Reading a nanobody's interface with leucine–tRNA ligase

The target is leucine–tRNA ligase from an Oscillospiraceae bacterium, possibly a single domain of it: MTGKMACQNDWPSFDETKTAAATVEMAVQVGGKLKGTVILPADCDEETVKSAALKVEKVQKAAEGMQIVKTIYIKNRLINLIVKPQ

The starting binder is a nanobody, numbered sequentially along its chain like the target: QVQLQESGGGLVQPGGSLRLSCAASGDLSSDAIVGWYRQAPGHQRELVAVKASADTPAYTESVKGRFTISRDNARKMVYLQMNSLKPEDTAVYYCNAIQRGRGPLRGRMYQYWGQGTQVTVSS

Every structure and every shift in binding here is computed, and none has been measured.

Does isoleucine in place of the binder's Val50 hurt predicted binding? Yes, it suffers. Val50, in the binding loop CDR2, rests against the target's Ile74. Isoleucine keeps that contact and reaches Leu78 too. More hydrophobic contact sounds helpful, so the contacts alone do not explain the decline. We keep valine.

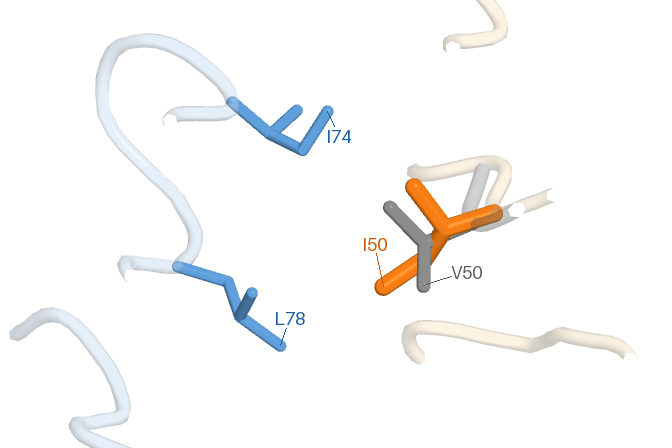
Isoleucine in place of Val50 beside target Ile74 and Leu78, with the old side chain gray, the new one orange and the target's residues blue. Throughout, dashed lines are the polar contacts of just the one model drawn; some don't hold up in repeat predictions, and the text doesn't count them.

Is a mutant with threonine in place of Ile33, serine in place of Leu105 and glutamate in place of Gln111 a weaker or stronger partner? Weaker, the prediction says. In CDR1, Ile33 lies against the target's Arg77 and Leu78, while the smaller, polar threonine only grazes Arg77. In CDR3, Glu111 still hydrogen-bonds to target Gln29 but trades a bond to the Gly32 backbone for one to the Leu34 backbone. Position 105 makes no lasting contact either way. Lost hydrophobic cover is a plausible cause, though no change is tested alone.

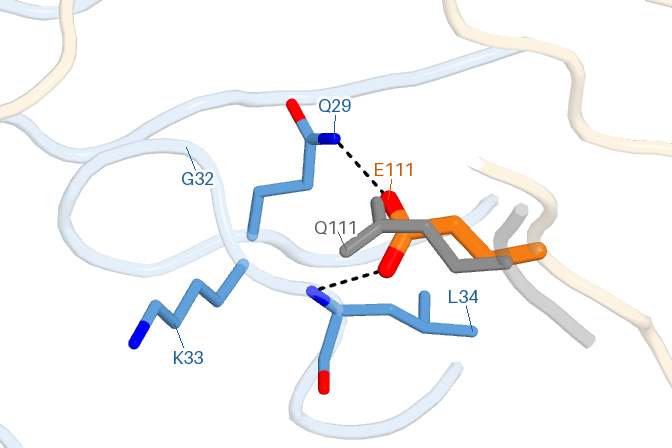
Glutamate in place of Gln111, with target Gln29, Gly32, Lys33 and Leu34.

Would the binder do better or worse with isoleucine in place of Leu28? Better, by prediction. Neither side chain at this CDR1 position holds on to the target, and the binder's Gln111 even loses its bond to the target's Gly32 backbone. The contacts offer no reason for the gain, though branching nearer the backbone might favor a useful loop shape. This mutant becomes the working design.

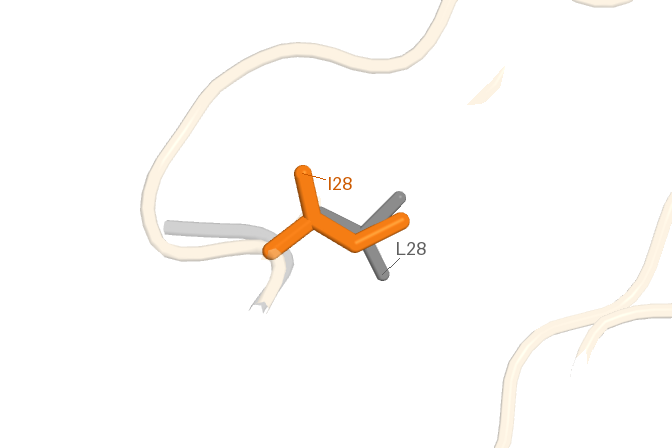
Isoleucine in place of Leu28, with no target residue near enough to draw.

Before we accept glutamate in place of the binder's Ala52, tell me: does it harm binding? Yes, the predicted loss is large. Alanine in CDR2 sits against the target's Arg77, and glutamate adds a salt bridge to it. But binder Asp31 loses its backbone hydrogen bond to Arg77, while binder Leu47 and Asp55 leave target Asn80 and Ile74. Apparently, fitting the longer side chain costs more than the charge pair repays.

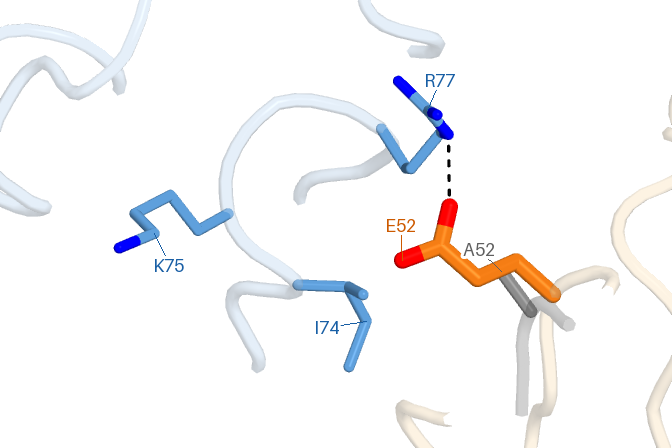
Glutamate in place of Ala52, near target Ile74, Lys75 and Arg77.

Is the binder a weaker or stronger partner with leucine in place of Ile28, leucine in place of Ile98 and asparagine in place of Leu105? Much weaker, as modelled. Ile98 in CDR3 brushes the target's Ala27, Gln29 and Leu78, whereas leucine settles against Leu34. Positions 28 and 105 stay clear. Binder Asp55 gains a salt bridge to target Arg77, but binder Leu47 loses target Asn80 and binder Met109 loses target Glu25. The mutant also undoes the helpful change at 28, so we cannot simply blame Leu98.

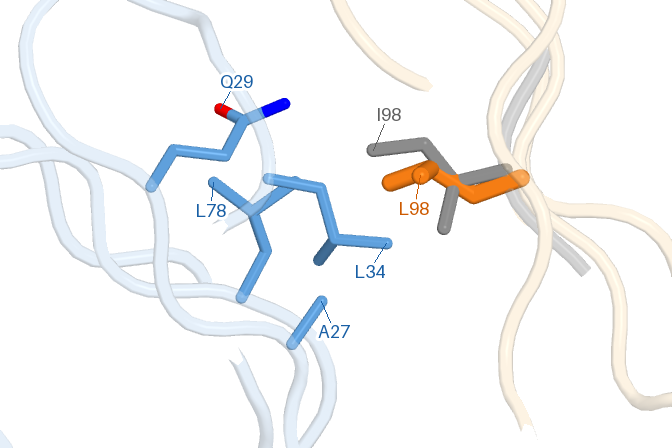
Leucine in place of Ile98, among target Ala27, Gln29, Leu34 and Leu78.

Would binding be better or worse with phenylalanine in place of the binder's Met109? Far worse in the prediction, which no longer places the binder reliably. This CDR3 methionine lies across the target's strand residues Glu25, Ala27 and Thr37. Both side chains are hydrophobic, but a flexible chain can probably follow this surface where a rigid ring cannot.

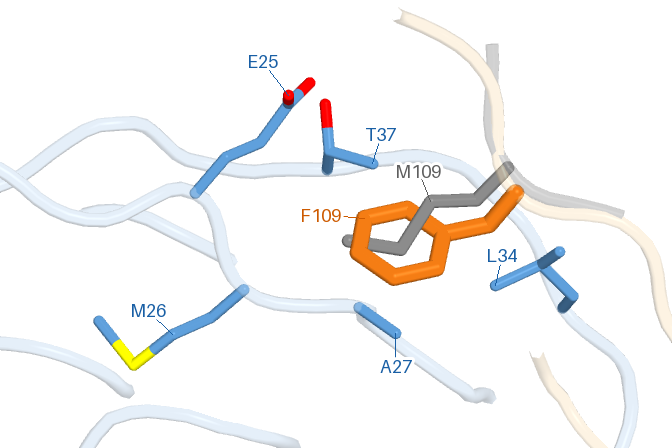
Phenylalanine in place of Met109, with target Glu25, Ala27, Leu34 and Thr37.

Does it hurt to give CDR2 histidine in place of Lys51, arginine in place of Ala52 and valine in place of Thr56? Yes, predicted binding falls sharply. Positions 51 and 56 give up their light touch on the target's Ile74, and Arg52 only skims target Glu25, Asn76 and Arg77. The binder shifts, its Ile33 leaving target Leu78 and its Asp31 losing the bond to Arg77. A long, positive side chain beside a target arginine is a likely culprit, though it has company here.

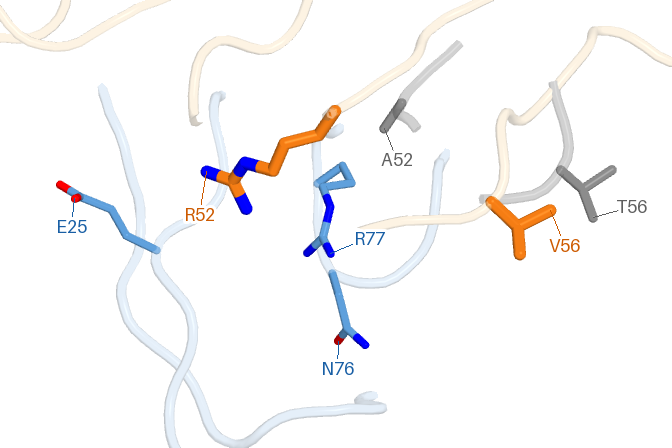
Arginine in place of Ala52 and valine in place of Thr56, with target Glu25, Asn76 and Arg77.

Do valine in place of Ile33 and phenylalanine in place of Tyr59 make the binder a weaker or stronger partner? Considerably weaker, the model indicates. Valine, a carbon shorter, still meets the target's Arg77 but misses Leu78. In CDR2, phenylalanine loses tyrosine's faint contact with target Ile72. Either loss could matter, and the return of binder Gln111's bond to target Gly32 does not make up the difference.

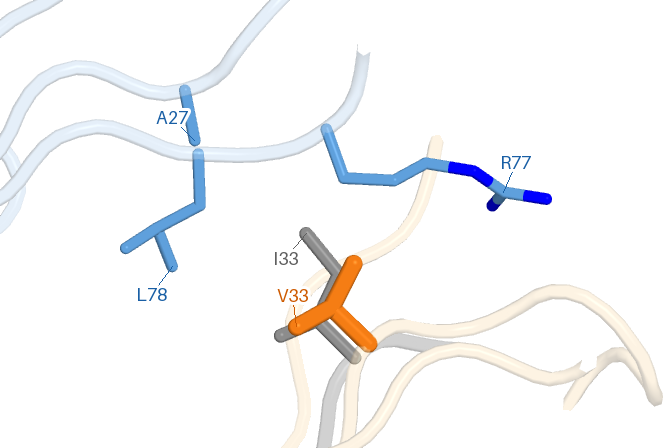
Valine in place of Ile33, near target Ala27, Arg77 and Leu78.

Would the binder fare better or worse with valine in place of Ala52, tyrosine in place of Asp55 and phenylalanine in place of Met109? Far worse, as computed, with no dependable arrangement of the complex. Larger side chains replace those touching the target's Arg77, Ile74 and the patch around Ala27. Phe109 did comparable damage alone, so we learn little about the other two.

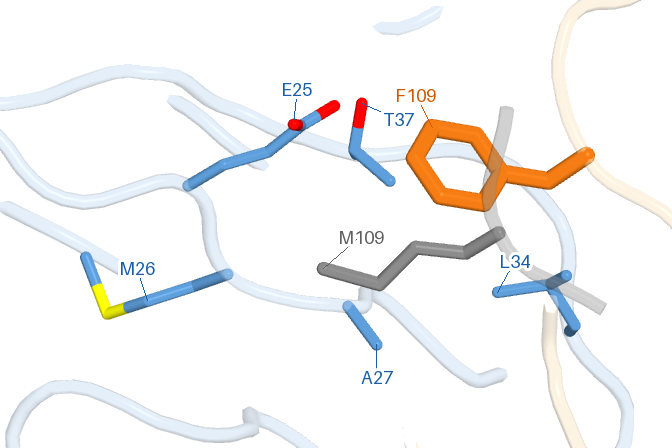
Phenylalanine in place of Met109, beside target Glu25, Met26, Ala27, Leu34 and Thr37.

Is any harm done by serine in place of the binder's Ala52, glutamine in place of Ser53 and tyrosine in place of Ile98? Yes, a great deal is predicted, and the binder's position becomes uncertain. The original residues at 52 and 53 lie by the target's Arg77, and Ile98 lies near Ala27, Gln29 and Leu78. Every replacement is larger, so crowding is possible, but we have no trustworthy new contacts to check.

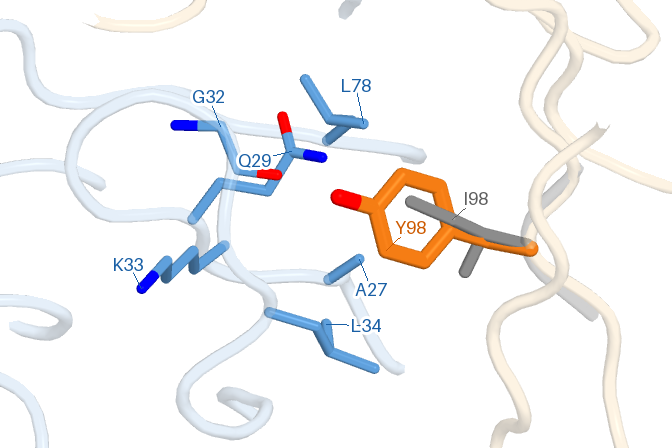
Tyrosine in place of Ile98, laid onto the working design's pose near target Ala27, Gln29, Leu34 and Leu78.

Is the binder weaker or stronger with lysine in place of Ile33, isoleucine in place of Val50 and serine in place of Gln111? Much weaker by prediction, without a convincing bound structure. Lysine would bring positive charge toward the target's Arg77, and serine is probably too short to keep glutamine's hydrogen bond to target Gln29 and contact with Leu34. Ile50 was already unfavorable alone, so all three are suspects.

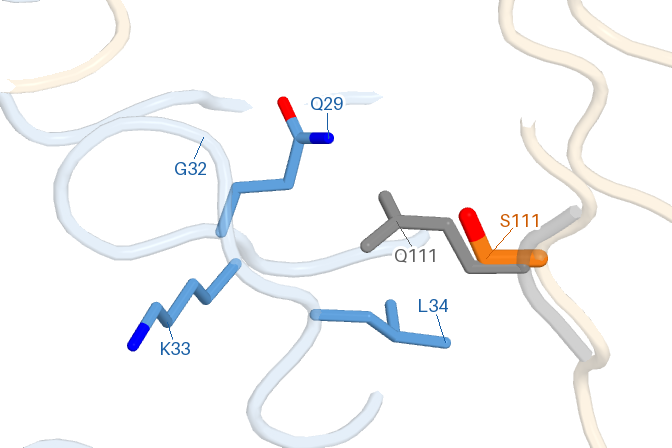
Serine in place of Gln111, laid onto the working design's pose with target Gln29, Gly32, Lys33 and Leu34.

Would tyrosine in place of the binder's Asp31 leave binding better or worse? Worse, the model expects. The backbone of this CDR1 aspartate hydrogen-bonds to the target's Arg77, while tyrosine makes no stable contact, and bonds gained by binder Asp55 and Gln111 do not compensate. Tyrosine has the same backbone atoms, so its ring presumably alters how the loop sits.

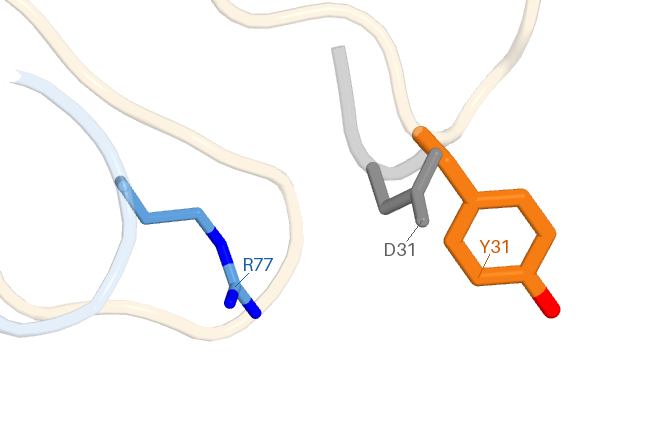
Tyrosine in place of Asp31, near target Arg77.

Does binding suffer with serine in place of the binder's Pro57 and glutamate in place of Tyr110? No, it is predicted to improve. Ser57 now brushes the target's Ile74, and position 110 in CDR3 grazes target Leu34 as before. Look at the neighbors: binder Ala52 and Thr56 close onto Ile74 as Asp55 leaves it, and Ala52's backbone hydrogen-bonds to target Arg77, though binder Met109 loses target Ala27. Removing proline may let CDR2 settle, but neither change is isolated. Both enter the working design.

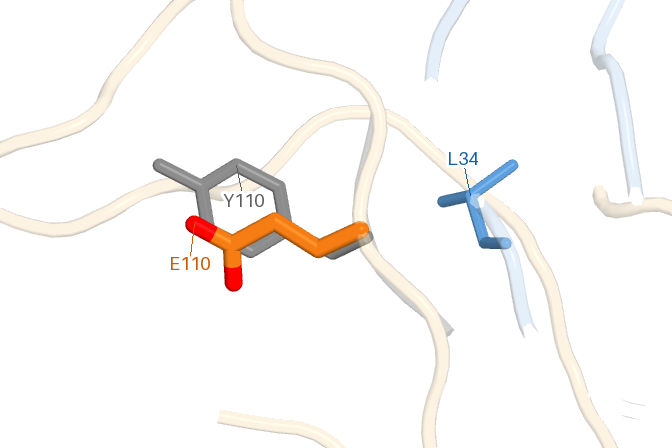
Glutamate in place of Tyr110, beside target Leu34.

Do asparagine in place of Thr56, arginine in place of Ala58 and leucine in place of Asn96 make our binder a weaker or stronger partner? Far weaker, the calculation suggests, and it cannot settle on a placement. Thr56 and Ala58 both lean on the target's Ile74, a hydrophobic spot that seems ill suited to an amide and a long, charged chain. Leucine also removes a polar CDR3 group near target Gln29. We cannot apportion the loss.

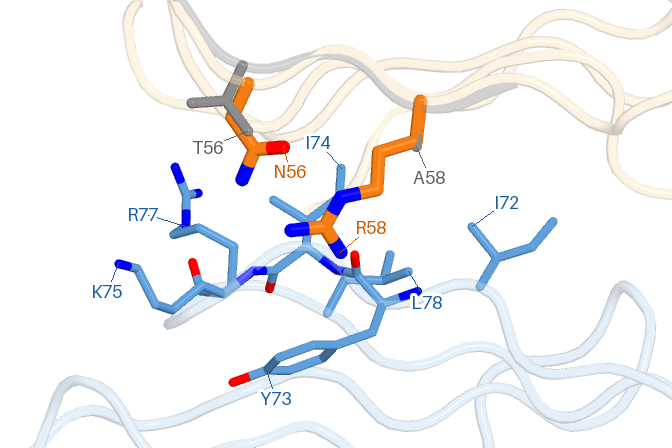
Arginine in place of Ala58 and asparagine in place of Thr56, laid onto the working design's pose by target Ile72, Ile74 and Arg77.

Would the binder do better or worse with threonine in place of Ile33, valine in place of Ala52 and proline in place of Ser57? Much worse, as predicted. Threonine hardly reaches the target's Arg77 and Leu78. Val52 still touches Arg77 but loses both the backbone bond to it and the contact with target Ile74, which binder residues 56 and 57 also leave. In the framework, binder Tyr37 and Leu47 lose contact with target Gly32 and Asn80. Together, the changes seem to undo CDR2's closer fit and loosen the wider interface.

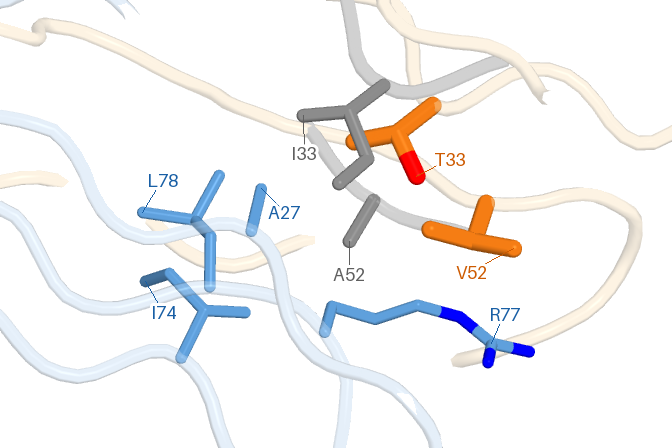
Valine in place of Ala52 and threonine in place of Ile33, with target Ala27, Ile74, Arg77 and Leu78.

Do isoleucine in place of the binder's Ser30, asparagine in place of Asp31 and methionine in place of Tyr59 hurt binding? No, the model says they help. Asparagine, close to aspartate in size, preserves the backbone bond to the target's Arg77. Positions 30 and 59 make no persistent contact before or after. The framework's Arg45 gains a backbone-to-backbone hydrogen bond with target Gly32, which may contribute, though no single change can claim it. All three join the working design.

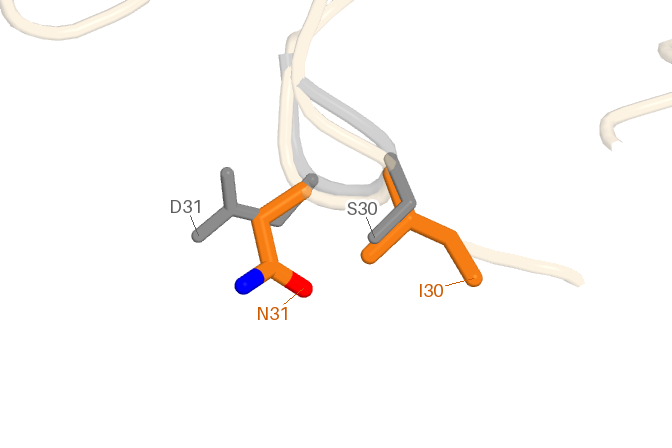
Asparagine in place of Asp31 and isoleucine in place of Ser30, with no target residue close enough to draw.

Is the binder a weaker or stronger partner with tryptophan in place of Ile33, tyrosine in place of Arg100 and tyrosine in place of Gln111? Far weaker in the model, which finds no credible bound arrangement. Tyrosine cannot reproduce the salt bridge from Arg100 in CDR3 to the target's Glu25. Rings at 33 and 111 may also crowd target Leu78 and disturb the hydrogen bonds to Gln29 and Gly32. The working design stands.

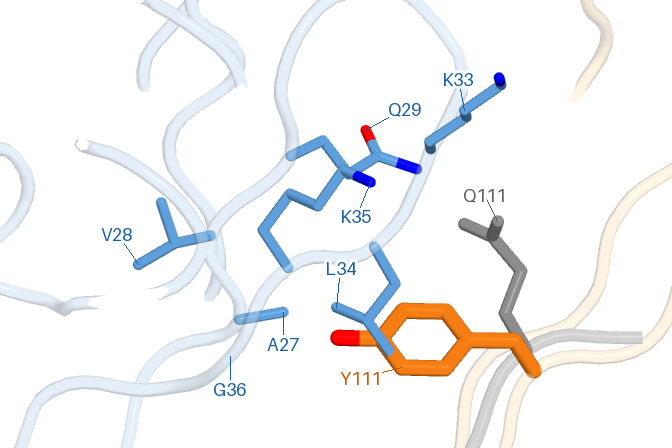
Tyrosine in place of Gln111, laid onto the working design's pose near target Ala27, Gln29, Lys33 and Leu34.

The best design overall therefore carries Ile28, Ile30, Asn31, Ser57, Met59 and Glu110. Its interface is modelled with confidence, and its predicted binding is far better than the starting nanobody's: QVQLQESGGGLVQPGGSLRLSCAASGDISINAIVGWYRQAPGHQRELVAVKASADTSAMTESVKGRFTISRDNARKMVYLQMNSLKPEDTAVYYCNAIQRGRGPLRGRMEQYWGQGTQVTVSS

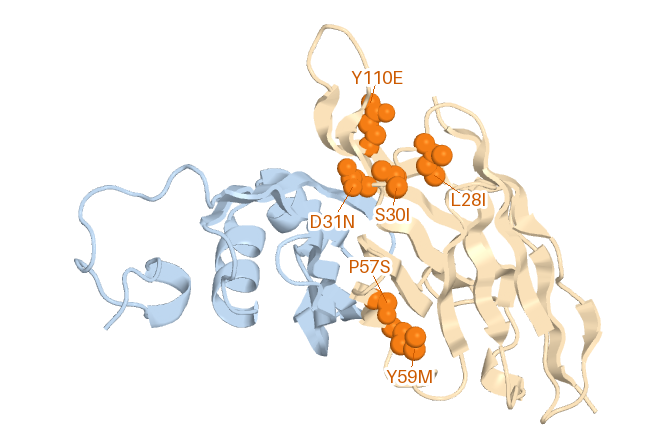
The whole final complex, with the target pale blue, the binder pale orange and side chains that differ from the start as orange spheres.

So what does this target want? Around its Ile74, Arg77 and Leu78, the predictions favor compact, nonpolar binder side chains: Ile33, Val50, Ala52 and Ala58, with framework Leu47 against target Ile72 and Asn80. They also favor backbone hydrogen bonds to Arg77 from binder positions 31 and 52, with aspartate or asparagine at 31.

Across the rest of the site, the favored design pairs a positive Arg100 with target Glu25 and lays a flexible Met109 over target Glu25, Leu34 and Thr37. Binder Tyr37 and Gln111 hydrogen-bond to target Gln29, while Gln111 and the backbone of binder Arg45 bond to the backbone of target Gly32.

The predictions argue against rings at binder positions 31 and 109 and against enlarging 50 or 52, even for an extra contact or salt bridge. Every mutant that replaces Ile33 also fares worse, though always alongside other changes. The predicted gains come from loop positions at the edge of the interface or outside it, with the central side chains left in place.